# A nanobody against a Mycobacteriales N-acetyltransferase

An arginine on one helix of the target, an N-acetyltransferase from Mycobacteriales, marks this site, offering both a positive charge and a long side chain to pack against. All structures and binding effects here are computed, not measured in a laboratory.

Target: MTDISVAHAEAIRRYEIHVDDAIAGFAEYLDSDDRRIFFHTEIGEEYGGQGLGSTLIQEAVVDTIRSGKRIVPICSFVAKYLEKNPAYSEHVAEVTQEDRDLVADAAP

Starting nanobody: QVQLVESGGGLAKPGGSLRLSCVATGTILKIPYMGWYRQAPGKDRELVAEIMRGGSTNYADSVKGRFTISRDDAKNAVYLQMSDLKSEDTAVYYCNILAEVRRGGLLELGEYWGQGTRVTVSS

Predicted complex (target, then binder):
Amino acid sequence: MTDISVAHAEAIRRYEIHVDDAIAGFAEYLDSDDRRIFFHTEIGEEYGGQGLGSTLIQEAVVDTIRSGKRIVPICSFVAKYLEKNPAYSEHVAEVTQEDRDLVADAAP
Amino acid sequence: QVQLVESGGGLAKPGGSLRLSCVATGTILKIPYMGWYRQAPGKDRELVAEIMRGGSTNYADSVKGRFTISRDDAKNAVYLQMSDLKSEDTAVYYCNILAEVRRGGLLELGEYWGQGTRVTVSS
């Protein structure tokens, strides 16, 4: 009945977690060189408490690593996930002011 | 030390079926990623199918609807059910994983590949 999957919507630079056919949440990023800068993560209020955020971020992080990129965790959701999952630490880059400036400049 | 053991390859006729298995052995905490790749003679290795620990799957267009990937985390195993086999499926198939391991007291991700299992589809 319940089908949970993570899709990479590359054209709009985000990972989406789907519950059946509905988007339950997403993680947005910007790419700069080998850096994938995660700056915003949402899980819909009605989907909270189901582990969907951890599933979304794990799959996003794994895909990022397999793409040959480092993870830049501006978003607190991603940062907290990485703190709890130290196996990924070699693939995590320090957040810099340049990263923050890029995110600010790209804001609508 | 992580090792991958692939099995289930062999000779099949067009339209036939095979089931590939890959079992990871060693001290493994969890496996976020498992996949099957293949390499035909004279071609680059290509992704066939992949599956995340959360269950999300992706397939090469050439195998969609014919192949199914699955995993069994209790056995640290990944499977590829191949149906409606075609001659262009002839290749060496490789199992690939990213596994969380402890090395020297540190947690890290390691990437591991199997040695390959040959699939030949011919009449």

Numbering runs sequentially along each chain, without an antibody numbering scheme. The arginine, Arg66, meets the binder's Tyr33, Tyr37, Asn96, Leu98 and Glu111. The binder's CDR2 loop lies against Glu59, Val62 and the strand carrying Ser5 and Val6, while CDR3 covers Pro86, Ala87 and Tyr88. Each variant is built on and compared with the reference, the best design so far.

## 1. Ser56Asp and Asn96Tyr

This variant is predicted to bind much more weakly. In CDR2, Ser56 hydrogen-bonds to the target's Val6 backbone and Glu59; aspartate keeps the backbone bond but sets a negative charge beside Glu59. In CDR3, Tyr96 loses asparagine's hydrogen bond to Arg66. The binder shifts, and its Tyr33, Tyr37 and Leu98 lose their hold on that arginine. Either edit could be responsible.

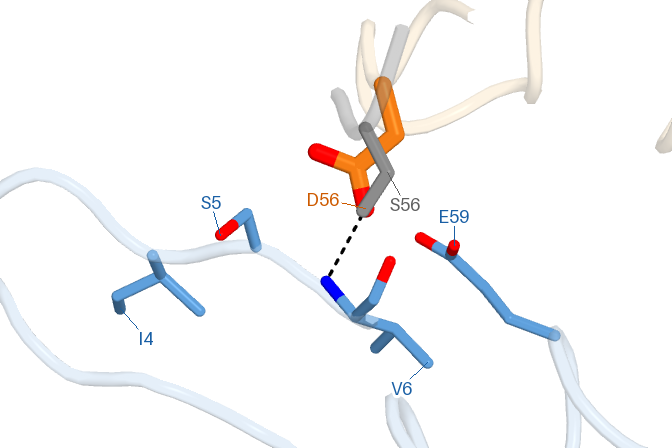
Ser56Asp near the target's Ser5, Val6 and Glu59, with the old side chain gray, the new one orange and target residues blue. Here and below, any dashes link polar atoms that lie close in one sampled model; the text follows the consensus of the predictions, so the two can differ.

## 2. Lys30Glu

Predicted binding is much weaker. Lys30 in CDR1 only grazes the target's Gln58 and Asn85, yet with glutamate no reliable binding arrangement emerges. Such light contacts explain little, though added negative charge may suit this acidic target poorly.

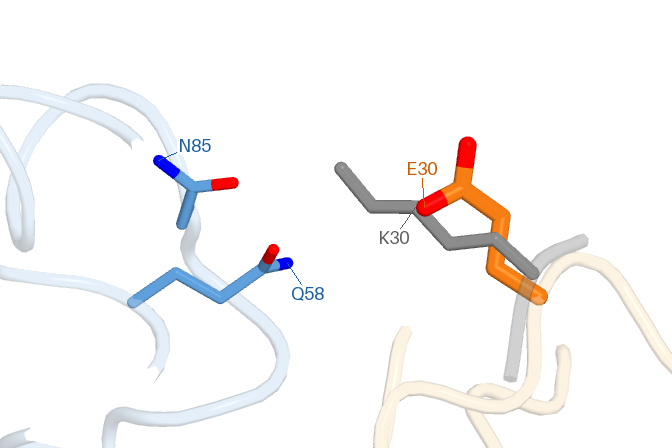
Lys30Glu with the target's Gln58 and Asn85.

## 3. Tyr33Trp and Ser56Thr

The pair is predicted to bind more tightly and becomes the reference. Trp33 in CDR1 gives up tyrosine's hydrogen bond to Arg66 but still rests against the target's Val62 and Arg66, where its broader ring may fit better. Thr56 retains the bonds to Val6 and Glu59, though its packing against Ser5 lapses in this model. The credit cannot be divided.

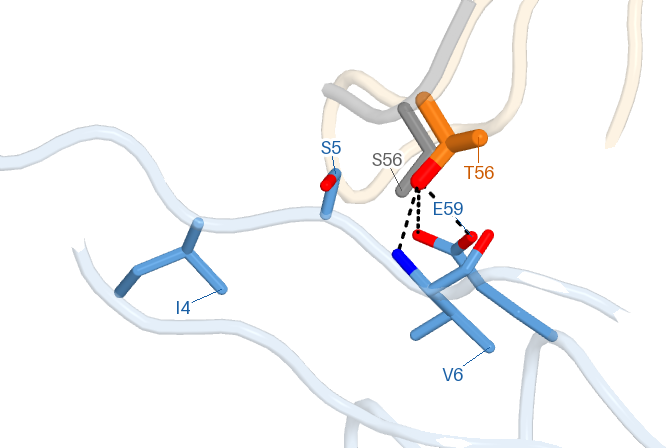
Ser56Thr beside the target's Ser5, Val6 and Glu59.

## 4. Pro32Glu and Leu109Lys

These edits give much weaker predicted binding, with no dependable placement. In the reference, Pro32 in CDR1 brushes the target's Gln58, Val62 and Tyr88, while Leu109 in CDR3 lies against Tyr88 and forms a backbone hydrogen bond with Ala87. Charges may be unwelcome on this largely nonpolar surface, and removing proline may loosen CDR1.

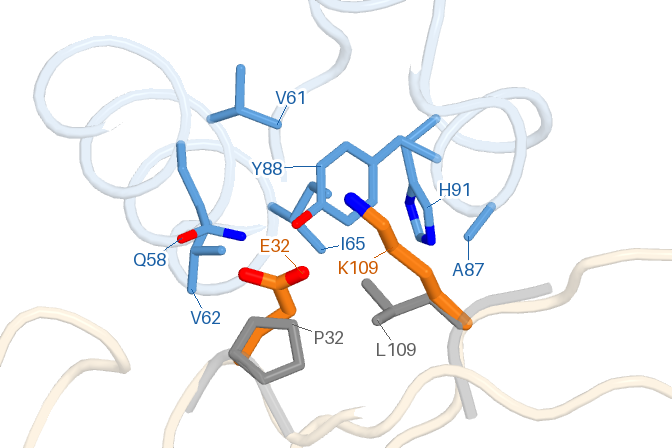
Pro32Glu and Leu109Lys laid onto the reference pose, near the target's Val62, Ile65, Ala87 and Tyr88.

## 5. Met52Phe

The variant is predicted to bind more tightly and is carried forward. Met52 in CDR2 packs against the target's Glu59 and Val62; phenylalanine keeps both and here also reaches Asp63. A flat, rigid ring plausibly covers this helix face better than a flexible chain.

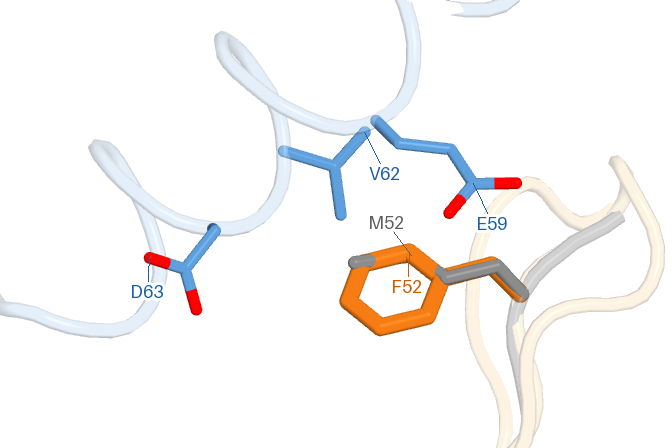
Met52Phe against the target's Glu59, Val62 and Asp63.

## 6. Arg53Gly and Glu100Leu

Binding is predicted to be much weaker. Glycine removes CDR2's faint contact with the target's Gln58 and may make that loop more flexible. In CDR3, Leu100 scarcely reaches Ala87, against which glutamate packs. Although the binder's Pro32 now meets Val62, its Leu109 loses the backbone bond to Ala87, suggesting a less well seated CDR3.

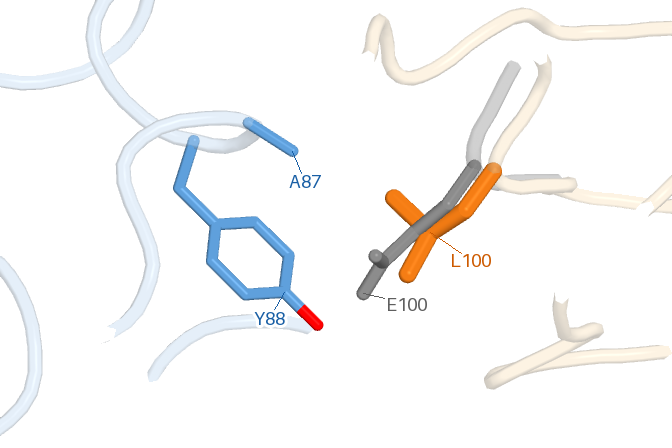
Glu100Leu beside the target's Ala87 and Tyr88.

## 7. Leu106Lys, Leu107Glu and Glu108Leu

This CDR3 variant is predicted to bind more tightly and takes over as the reference. Position 106 has no lasting target contact either way, and Glu107 packs on Pro86 and Ala87 as leucine does. Leu108 only skims Ala87 but removes a negative charge near the target's Glu90. The binder also gains Pro32 packing on Val62 and a hydrogen bond from Glu100 to Tyr88. Relieved repulsion is a plausible cause, though no edit is isolated.

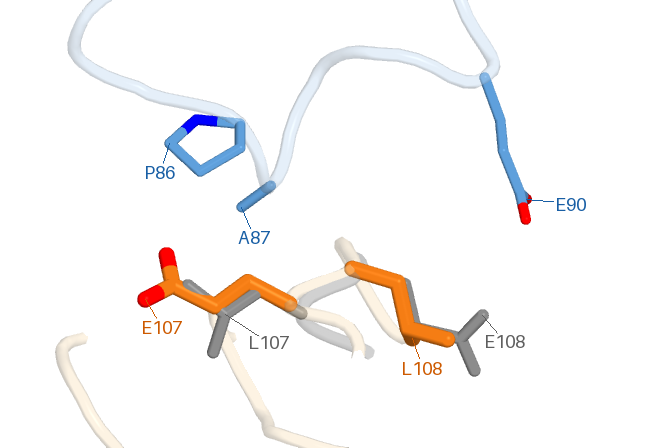
Leu107Glu and Glu108Leu with the target's Pro86, Ala87 and Glu90.

## 8. Phe52Leu, Thr56Tyr and Glu107Tyr

The trio is predicted to bind much more weakly. Leu52 and Tyr107 touch the same target residues as their predecessors. Tyr56, perhaps too bulky, loses threonine's hydrogen bonds to Val6 and Glu59 and its packing on Ser5, which is present in this reference. The binder's Gly54 backbone gains a bond to Glu59, but a salt bridge between its Glu50 and Arg66 disappears.

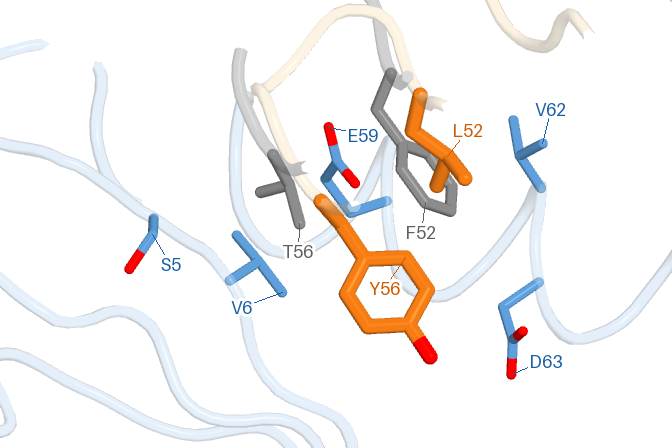
Phe52Leu and Thr56Tyr near the target's Val6, Glu59 and Val62.

## 9. Phe52Tyr and Thr56His

Together these are predicted to weaken binding greatly. Tyr52 still covers the target's Glu59 and Val62. His56 keeps the Val6 backbone bond and packs on that residue, but releases Ser5 and Glu59. A small hydroxyl side chain seems better able to link strand and helix, although Tyr52 may share the blame.

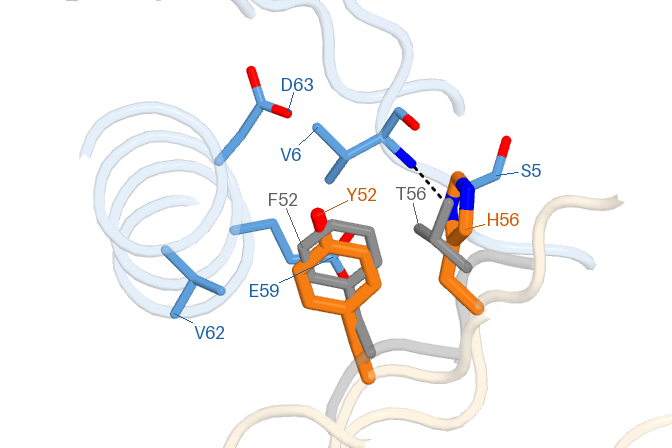
Phe52Tyr and Thr56His with the target's Ser5, Val6, Glu59 and Val62.

## 10. Phe52His and Thr56Tyr

Predicted binding is far weaker, and the complex cannot be modelled with confidence. Histidine offers the target's Val62 a smaller, more polar ring, while tyrosine replaces the compact link to Val6 and Glu59. Without a trustworthy structure, either explanation is tentative.

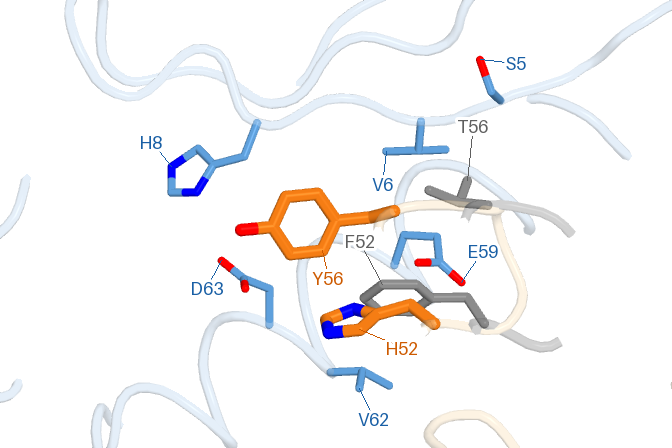
Phe52His and Thr56Tyr near the target's Val6, Glu59 and Val62.

## 11. Phe52Tyr and Glu100Arg

This pair is predicted to bind more weakly. Tyr52 preserves the packing on the target's Glu59 and Val62. Arg100 stays against Ala87 but hydrogen-bonds to Asn85 in place of Tyr88. That exchange may be unfavorable, as may the added hydroxyl at 52.

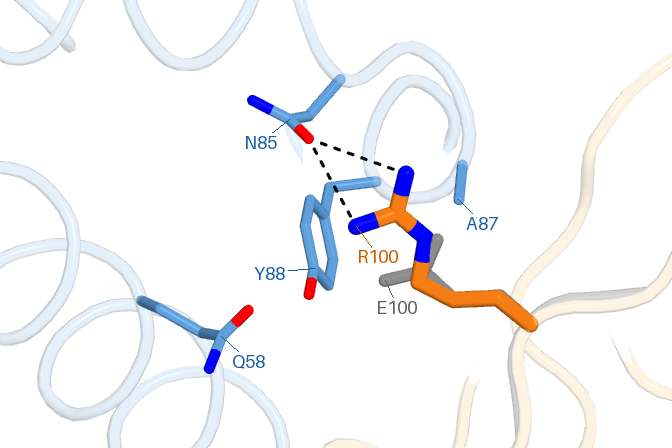
Glu100Arg among the target's Gln58, Asn85, Ala87 and Tyr88.

## 12. Phe52Leu and Leu109Thr

The prediction is for much weaker binding. Leu52 keeps phenylalanine's partners. The shorter Thr109 retains the Ala87 backbone bond and packs on Ala87 and Tyr88, but falls short of the target's Ile65, which leucine reaches. Arg66 also loses the binder's Glu50 salt bridge and Leu98 packing. Reduced nonpolar coverage at either position could contribute.

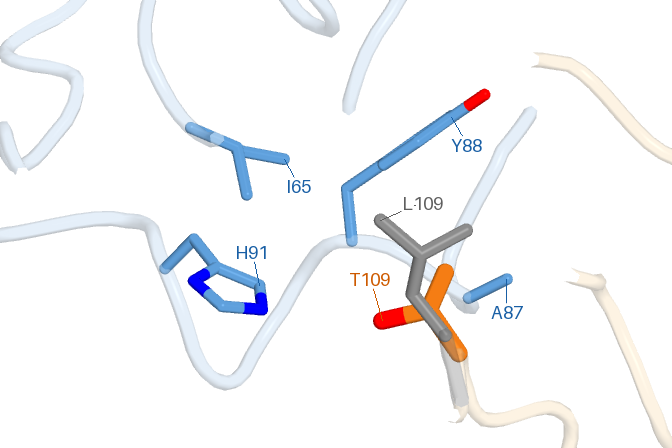
Leu109Thr with the target's Ile65, Ala87 and Tyr88.

## 13. Glu100Trp

Tryptophan here is predicted to bind much more weakly, and no credible complex results. Glu100 lies against the target's Ala87 and hydrogen-bonds to Tyr88. A large ring may neither fit there nor replace that bond, consistent with the weaker predictions for variants carrying leucine or arginine.

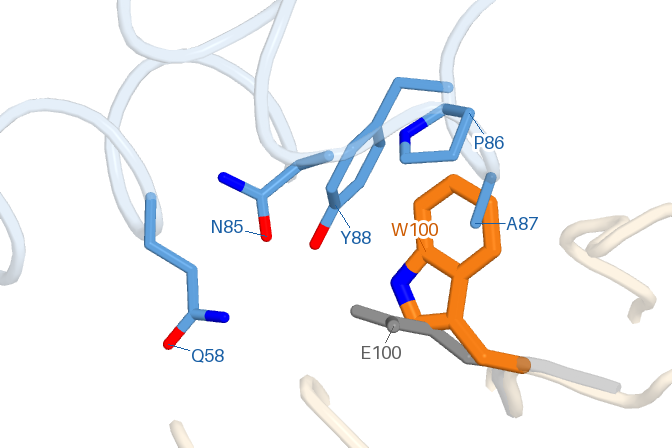
Glu100Trp laid onto the reference pose, near the target's Asn85, Ala87 and Tyr88.

## 14. Phe52Leu

On its own, this edit is predicted to bind much more weakly. Leucine still touches the target's Glu59 and Val62, and the binder's Gly54 backbone gains a bond to Glu59, so the contacts do not explain the loss. The ring's shape probably matters. This edit could account for variants 8 and 12, leaving the cost of their other edits uncertain.

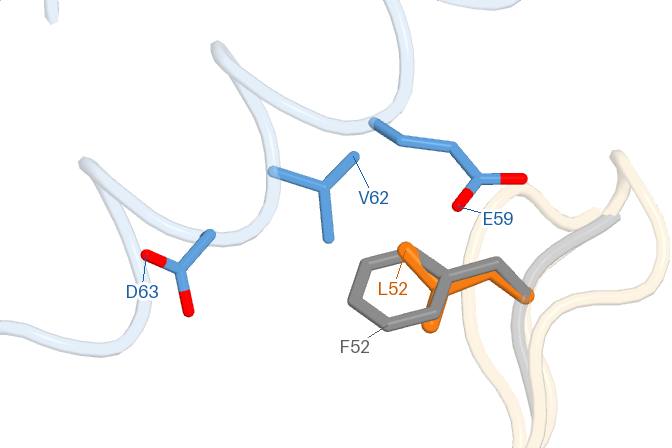
Phe52Leu against the target's Glu59, Val62 and Asp63.

## 15. Glu50Trp

The variant is predicted to bind more weakly. Glu50 in CDR2 forms a salt bridge with the target's Arg66, which tryptophan hardly reaches. The binder's Glu100 gains a hydrogen bond to Gln58 and packing on Tyr88, apparently too little to offset the lost charge pair.

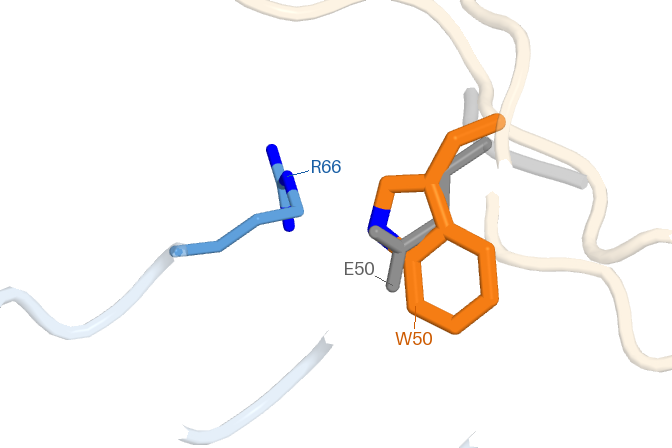
Glu50Trp beside the target's Arg66.

## 16. Lys30Arg and Glu107Asp

Predicted binding is essentially unchanged, and the reference stays. Arg30 drops lysine's light contacts with the target's Gln58 and Asn85, while Asp107 still rests on Pro86 and Ala87. Both edits conserve charge, which at position 30 may matter more than direct contact.

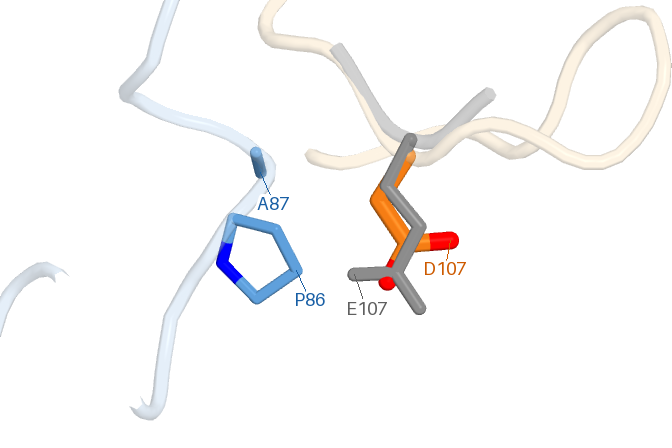
Glu107Asp with the target's Pro86 and Ala87.

## The final design and what the target wants

The best design is variant 7, carrying Tyr33Trp, Met52Phe, Ser56Thr, Leu106Lys, Leu107Glu and Glu108Leu. It is predicted to bind much more tightly than the starting nanobody, with a confidently modelled interface.

Final nanobody: QVQLVESGGGLAKPGGSLRLSCVATGTILKIPWMGWYRQAPGKDRELVAEIFRGGTTNYADSVKGRFTISRDDAKNAVYLQMSDLKSEDTAVYYCNILAEVRRGGKELLGEYWGQGTRVTVSS

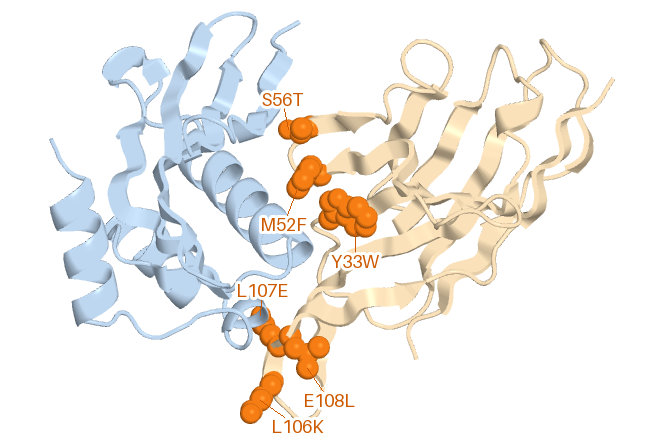
The final complex, with the target pale blue, the binder pale orange and side chains that differ from the start as orange spheres.

The predictions favor surrounding the target's Arg66 with an acid at binder position 50, a hydrogen bond from framework Tyr37, and packing from Trp33 and Leu98. Over Glu59 and Val62 they favor phenylalanine at 52, with Pro32 also against Val62 and a small hydroxyl side chain at 56 linking Glu59 to the Val6 backbone.

In CDR3, they favor Glu100 bonded to the target's Tyr88, and Leu109 covering Ile65 and Tyr88 while its backbone pairs with Ala87. Position 107 appears more tolerant.

Single edits argue against glutamate at 30, leucine at 52, and tryptophan at 50 or 100. Combined edits suggest, less firmly, avoiding rings at 56, charge at 32 or 109, and acids facing the target's Glu59 or Glu90.